# Nanobody variants against a molybdopterin cofactor sulfurase domain protein

The target is a molybdopterin cofactor sulfurase domain containing protein from Gammaproteobacteria.

Target sequence: MSRFLSNIQAGRLEWIGLRPERQAPMRVVEQALAIADRGLQGDRRAVGSKGAARQITIISDEFIQSIAENLGREFISPDLLRRNLVVSGLKLNALHYQYIQIGDAVFQLTATCHPCSRMDSTLGEGGLAAMLGYGGMCANIIESGKIQCGDTVLYLPPGTYQDRQMILC

Starting nanobody, numbered sequentially rather than by an antibody scheme: QVQLQESGGGLVQAGGSLRLSCAASGYTFSIYPTGWYRQAPGKEREFVAAISLGGIAVYADSVKGRFTISRDNAKNTVYLQMNSLKPEDTAVYYCAAGDVADYRQPTYWGQGTQVTVSS

In silico complex, binder last:
Amino acid sequence: MSRFLSNIQAGRLEWIGLRPERQAPMRVVEQALAIADRGLQGDRRAVGSKGAARQITIISDEFIQSIAENLGREFISPDLLRRNLVVSGLKLNALHYQYIQIGDAVFQLTATCHPCSRMDSTLGEGGLAAMLGYGGMCANIIESGKIQCGDTVLYLPPGTYQDRQMILC
Amino acid sequence: QVQLQESGGGLVQAGGSLRLSCAASGYTFSIYPTGWYRQAPGKEREFVAAISLGGIAVYADSVKGRFTISRDNAKNTVYLQMNSLKPEDTAVYYCAAGDVADYRQPTYWGQGTQVTVSS
Repeated sequence: MSRFLSNIQAGRLEWIGLRPERQAPMRVVEQALAIADRGLQGDRRAVGSKGAARQITIISDEFIQSIAENLGREFISPDLLRRNLVVSGLKLNALHYQYIQIGDAVFQLTATCHPCSRMDSTLGEGGLAAMLGYGGMCANIIESGKIQCGDTVLYLPPGTYQDRQMILC
Repeated sequence: QVQLQESGGGLVQAGGSLRLSCAASGYTFSIYPTGWYRQAPGKEREFVAAISLGGIAVYADSVKGRFTISRDNAKNTVYLQMNSLKPEDTAVYYCAAGDVADYRQPTYWGQGTQVTVSS
């Protein structure tokens, strides 16, 4: 890893969930294979069109706690939010169009991920409203690789990812 | 199956300290946020503290500044450090964890550990 990354606060991958089928319960796993331009192996989005805009969804632990506070709850289980990854220690929504590395995989954060209209049925009355602005980020997978809970989440500043690609070429 | 086991309760003088531990078996704590609840004799169970997957702590007003919740994912254990204990803190303390099926209250509960604070 570049020594420039040693001065940037790293995050941590806290949780991985797969959505095997539409509306099926999430399958919580300790590790997963991220597949470039597709999604997480075993997630329904990974079998869709290559280059889709919403290959993976990522939410911060901090946002989950904000949603819980908005609902007057002590906590909310991440399975209810139908996001693939929970990370901590990074302000994901500030990293629009930026790159992060988790384990062997590289992701580009592409868009704010809006909550599904079904959140009132899932989280109870006010669930959709509580999650507005706190839905996390959609991302594309740029480099395939294995990810696992406990992995460091590294922000790759401008130029850092380009330098890596030049080395690999 | 998730099982939660509390330890560290006991008798302590007012102003003293105790550290409660909650160890999980049958899963890793990284799956659920985890918290502490307590129940005094003749009273309803009340929220004490909770900690998120990433370590964000929330406290009931009655314990803020005196209790600290923490987690050690490597040991699959959540702790409650209780300082400046008062007789009003006397209760059975329960570790609890959330679940997909019951988002309004914890699904998994420990057996509880007694904390008694003498004047």

All structures and binding effects here are computed predictions, not experimental measurements.

## Candidate 1

Q: What would you expect P33K with I56N to do to binding?

A: Probably weaken it greatly. In the parent (the best design so far), CDR1 Pro33 rests against target Phe75 and Ser77, and CDR2 Ile56 against target Glu62 and Gln65. Both mutations replace nonpolar packing groups with polar ones, so either could be responsible.

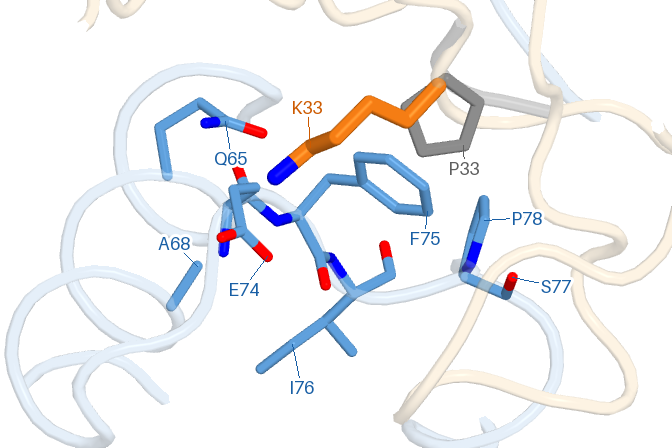
P33K overlaid on the parent's pose near target Phe75 and Ser77, with the old side chain gray, the new one orange and target residues blue. Throughout, dashed lines are the polar contacts of just the one model drawn; the text follows the consensus of the predictions, so the two can differ.

## Candidate 2

Q: Could you say whether S52T is favourable for binding?

A: No, it is predicted to be unfavourable. Ser52 in CDR2 hydrogen-bonds to target Asp61 and lies against target Gln65, both helix residues. Threonine keeps the hydroxyl, but its extra methyl may crowd the site or turn that hydroxyl away.

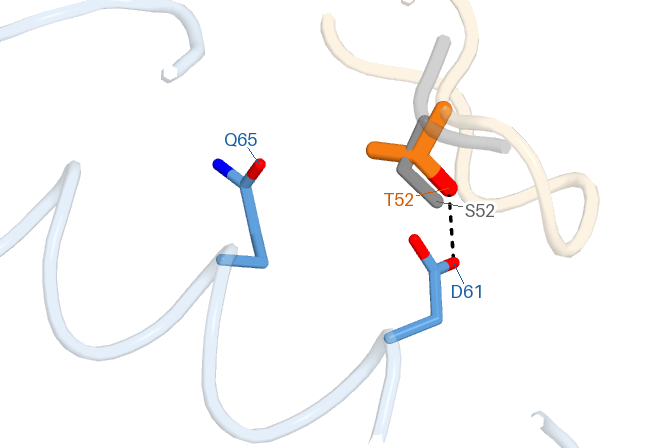
S52T beside target Asp61 and Gln65.

## Candidate 3

Q: Gain, loss or no change from S30M with I56D?

A: A large predicted loss. CDR1 Ser30 only grazes target Glu14, Trp15 and Glu30, while binder Ile56 meets target Glu62 and Gln65. An aspartate beside Glu62 could be repelled, although its effect cannot be separated from the methionine's.

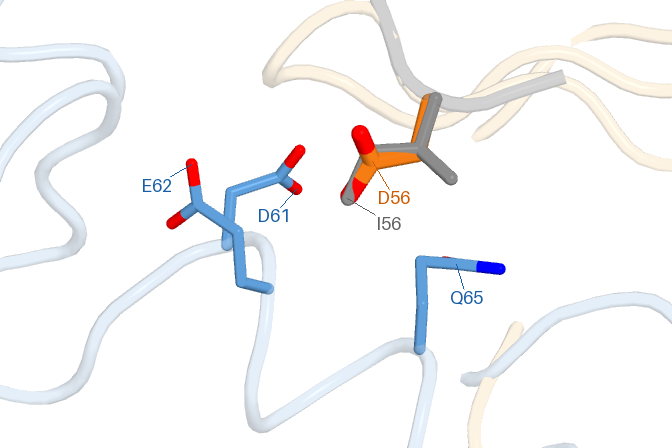
I56D overlaid on the parent's pose, near target Asp61, Glu62 and Gln65.

## Candidate 4

Q: Weaker or stronger: the binder with V100F?

A: Much weaker, by prediction. Val100 in CDR3 sits against target Asp79 and Leu80. The variant has no reliable bound arrangement, perhaps because an aromatic ring needs more room than this spot offers.

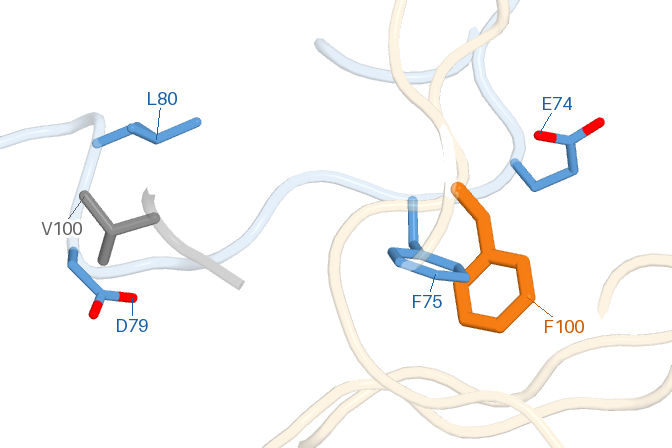
V100F overlaid on the parent's pose, near target Glu74, Phe75, Asp79 and Leu80.

## Candidate 5

Q: Would the S52I variant bind better or worse than the parent?

A: Far worse, as modelled. Isoleucine lacks the hydroxyl that binder Ser52 offers target Asp61. It also brings a branched hydrocarbon toward target Gln65, so lost hydrogen bonding and crowding may both contribute.

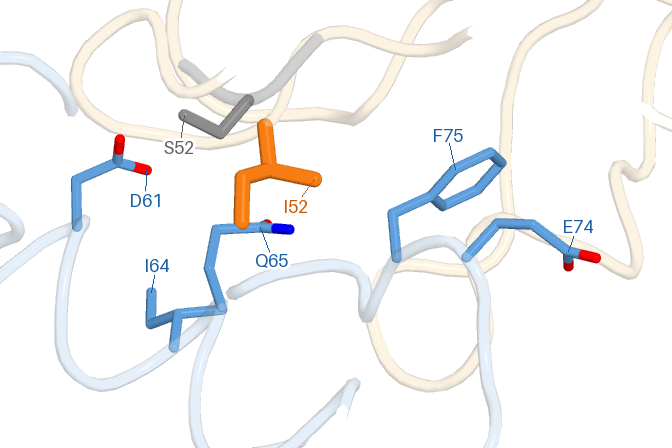
S52I overlaid on the parent's pose, near target Asp61, Ile64 and Gln65.

## Candidate 6

Q: Does the S52H variant bind less well than the parent?

A: Yes, it is expected to bind far less well. Histidine can form hydrogen bonds, but its ring probably cannot fit where serine reaches target Asp61. Polarity alone seems insufficient here.

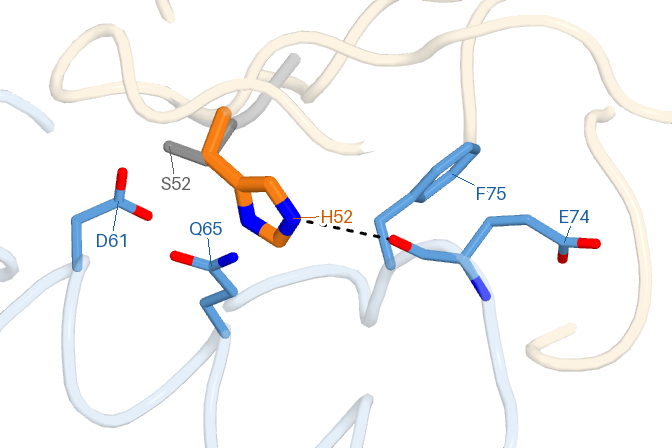
S52H with target Asp61, Gln65, Glu74 and Phe75.

## Candidate 7

Q: What, if anything, should P106F do to binding strength?

A: Probably nothing: the prediction is about level, and the parent keeps proline. Pro106 in CDR3 leans on target Phe75, and phenylalanine does likewise. Either ring apparently supplies enough nonpolar surface, with no reward for the larger one.

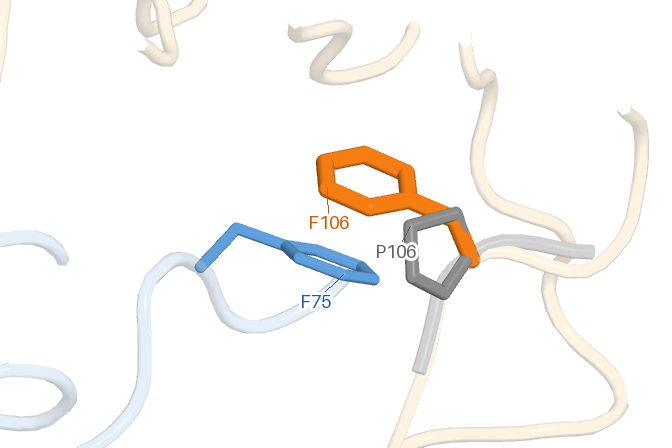
P106F beside target Phe75.

## Candidate 8

Q: Is S52R a favourable mutation for binding?

A: No, it is computed to be strongly unfavourable. Arginine's charge might seem to suit target Asp61, but binder Ser52 makes its hydrogen bond at short range. A long side chain probably overshoots that partner and crowds its neighbours.

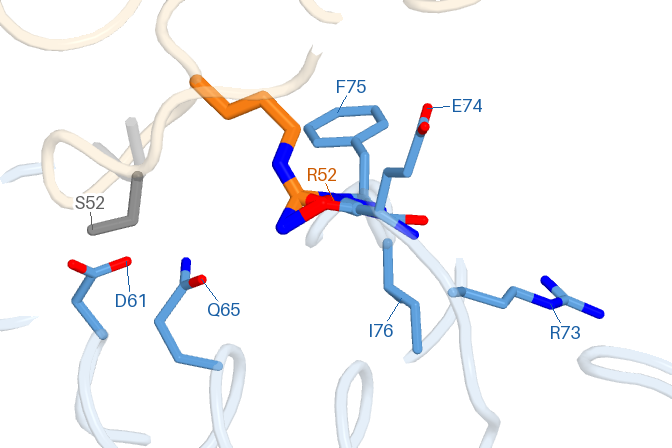
S52R among target Asp61, Gln65, Arg73 and Glu74.

## Candidate 9

Q: Gain, loss or no change from G98L?

A: A large modelled loss. Gly98 in CDR3 only skims target Phe75 and Ser77, yet light contact need not mean spare room. Leucine may collide with that target loop or disturb a backbone shape that glycine permits.

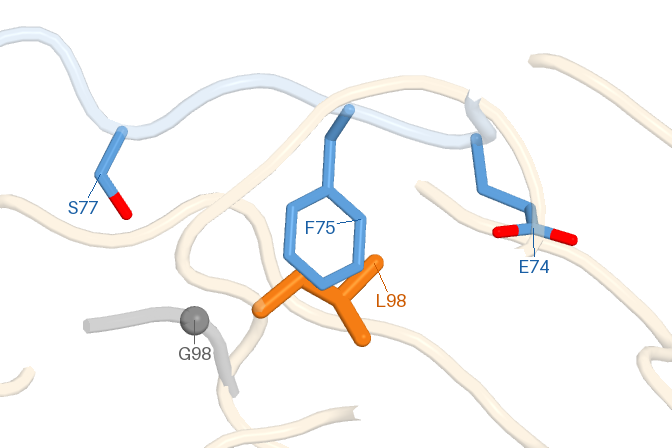
G98L overlaid on the parent's pose, near target Glu74, Phe75 and Ser77.

## Candidate 10

Q: Weaker or stronger: the binder with S30G?

A: Predicted to be much weaker. Binder Ser30 has only marginal contact with target Glu14, Trp15 and Glu30, so the contacts do not explain the drop. One possibility is that glycine makes CDR1 too flexible.

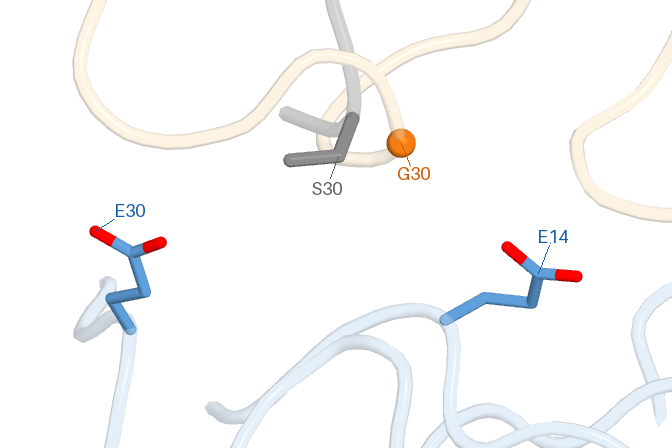
S30G near target Glu14 and Glu30.

## Candidate 11

Q: Would the I31A variant bind better or worse than the parent?

A: Better, by prediction, and I31A is carried forward. Ile31 in CDR1 brushes target Trp15, Val28 and Pro78, whereas Ala31 hydrogen-bonds through its backbone to Trp15. The smaller side chain probably lets the main chain approach this target strand. Elsewhere, binder Tyr103 gains packing against target Thr122.

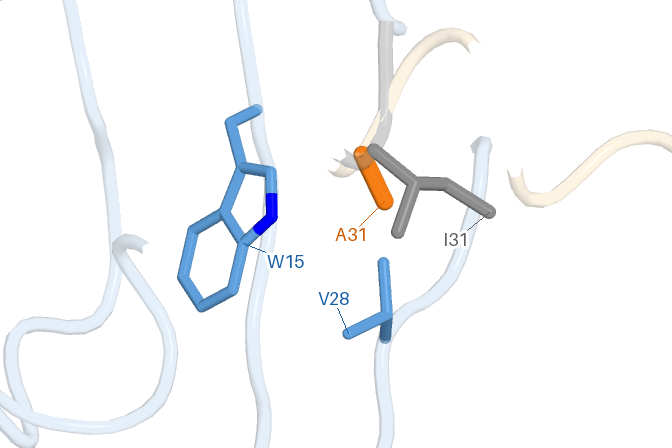
I31A beside target Trp15 and Val28.

## Candidate 12

Q: Does the variant with A31M and P33L bind less well than the parent?

A: Yes, far less well in the model. Methionine restores bulk where binder Ala31 makes its backbone bond to target Trp15. Leucine replaces the rigid Pro33 ring that lies against target Phe75 and Ser77. Either could unseat CDR1.

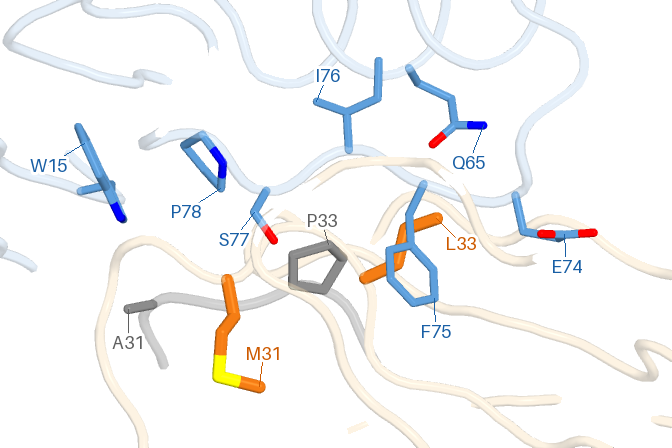
A31M and P33L overlaid on the parent's pose, near target Trp15, Phe75 and Ser77.

## Candidate 13

Q: How would you expect S30D with A97V to affect binding?

A: They probably weaken it greatly. Binder Ser30 lightly touches target Glu14, which could repel an aspartate. CDR3 Ala97 has no consistent target contact, so any effect of valine is presumably on loop shape. Their contributions cannot be told apart.

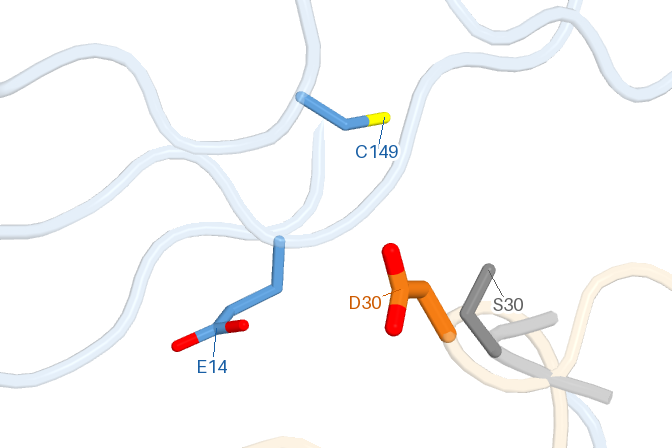
S30D overlaid on the parent's pose, with target Glu14 and Cys149.

## Candidate 14

Q: Would you call S52N favourable for binding?

A: No, the prediction is strongly unfavourable. Asparagine is fairly small and polar, but its amide extends beyond serine's hydroxyl. The hydrogen bond to target Asp61 appears to require serine's particular size and geometry.

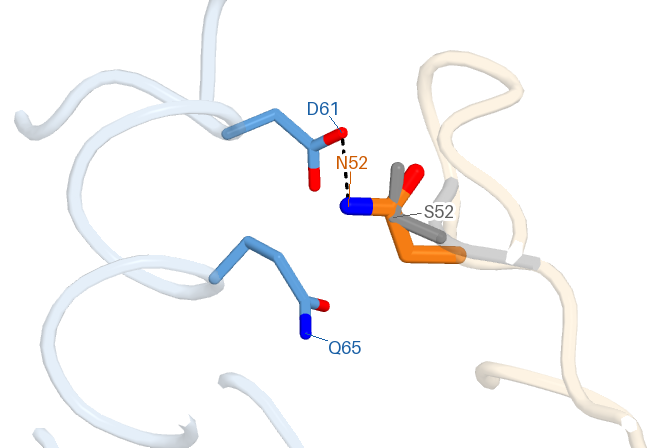
S52N beside target Asp61 and Gln65.

## Candidate 15

Q: Gain, loss or no change from V100G with Y103W?

A: A predicted gain, and both CDR3 mutations join the parent. Beforehand, Val100 only grazes target Ser77 and Leu80, while Tyr103 packs against target Arg73, Thr122, Leu123 and Gly124 and hydrogen-bonds to the Thr122 backbone. Afterwards, Gly100 just reaches target Asp79, and Trp103 brushes target Leu80 and Thr122.

These lighter contacts do not explain the gain. Glycine may let the loop accommodate the larger ring, but neither mutation can be credited alone.

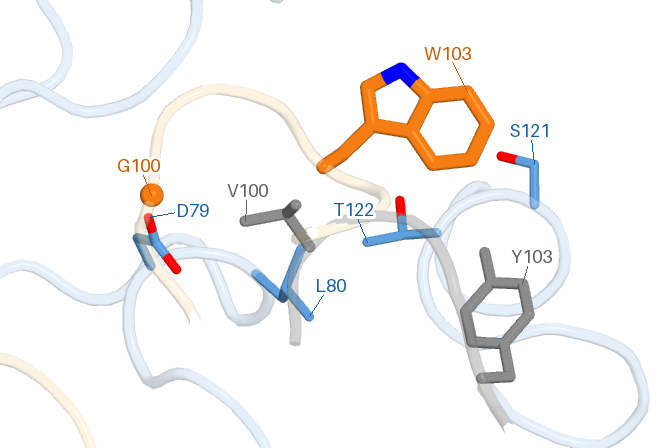
V100G and Y103W, with the previous binder overlaid on the new pose, near target Asp79, Leu80, Ser121 and Thr122.

## Candidate 16

Q: Weaker or stronger: the binder with D99L?

A: Stronger, as computed, so D99L is kept. CDR3 Asp99 makes faint contact with target Ser77 and Asp79, and Leu99 only with Ser77. The new interactions come from binder Tyr32, which now packs against target Pro78 and Asp79 and hydrogen-bonds to Asp79. Removing a negative charge near Asp79 may relieve repulsion and let the tyrosine settle there.

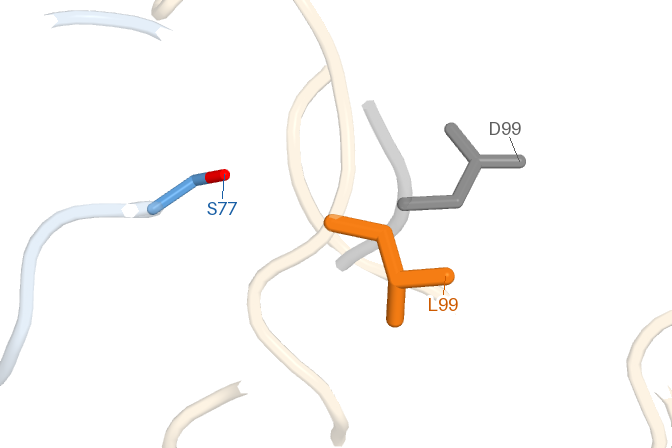
D99L beside target Ser77.

## Candidate 17

Q: Would the Y32H variant bind better or worse than the parent?

A: Far worse, by prediction, so CDR1 keeps Tyr32. Its packing against target Pro78 and Asp79 and its hydrogen bond to Asp79 disappear, leaving His32 with a glancing contact to target Ser77. Histidine is probably too short to replace both the ring and its hydroxyl.

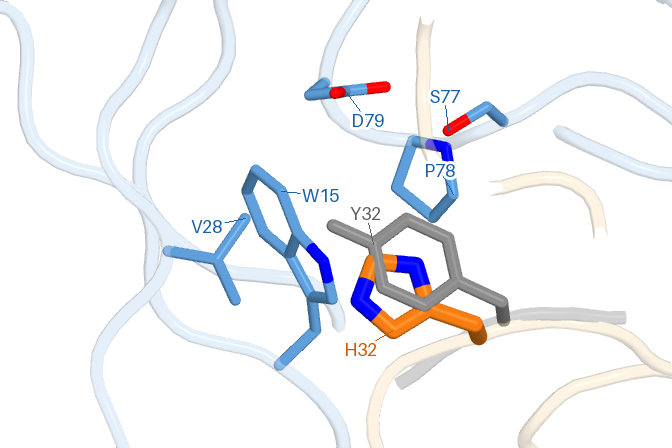
Y32H with target Trp15, Ser77, Pro78 and Asp79.

## What this target wants from a binder

The best design is candidate 16, which carries I31A, D99L, V100G and Y103W and is predicted to bind far better than the starting nanobody.

Final sequence: QVQLQESGGGLVQAGGSLRLSCAASGYTFSAYPTGWYRQAPGKEREFVAAISLGGIAVYADSVKGRFTISRDNAKNTVYLQMNSLKPEDTAVYYCAAGLGADWRQPTYWGQGTQVTVSS

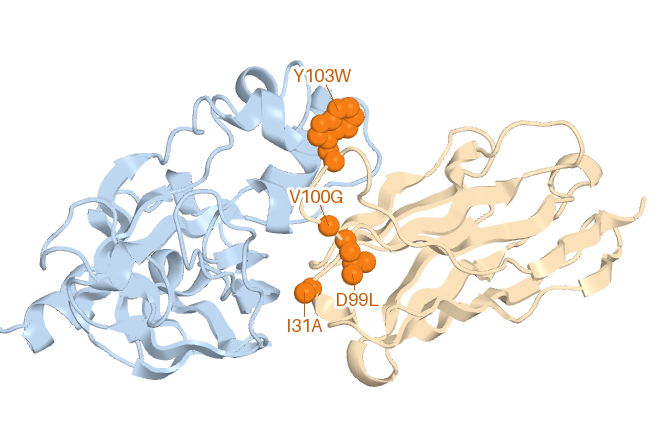
The final complex, with the target pale blue, the binder pale orange and side chains that differ from the start as orange spheres.

In CDR1, the predictions favour a small residue at 31, whose backbone bonds to target Trp15, and tyrosine at 32 against target Pro78 and Asp79. Binder Thr28 hydrogen-bonds to target Glu30, and binder Pro33 rests on target Phe75.

In CDR2, they favour serine at 52, bonded to target Asp61, over every replacement tried. The binder's Gly54 backbone also bonds to Asp61. Nonpolar binder side chains lie nearby: Ala50 on target Phe75, Leu53 on target Glu14 and Pro78, and Ile56 along the target helix at Asp61, Glu62 and Gln65. Framework Tyr37 and Phe47 contact target Glu74, the tyrosine adding a hydrogen bond.

In CDR3, the favoured design has glycines at 98 and 100, both making backbone hydrogen bonds to target Ser77, and uncharged leucine at 99. In the final complex, binder Trp103 packs against target Arg73, Thr122, Leu123 and Gly124. Position 106 tolerates either proline or phenylalanine.

The predictions argue against added bulk at binder positions 31, 52, 98 and 100, glycine at 30, histidine at 32, and probably negative charge beside the target's acidic residues. Keeping Pro33 and Ile56 also looks prudent, although their replacements appear only in paired mutations.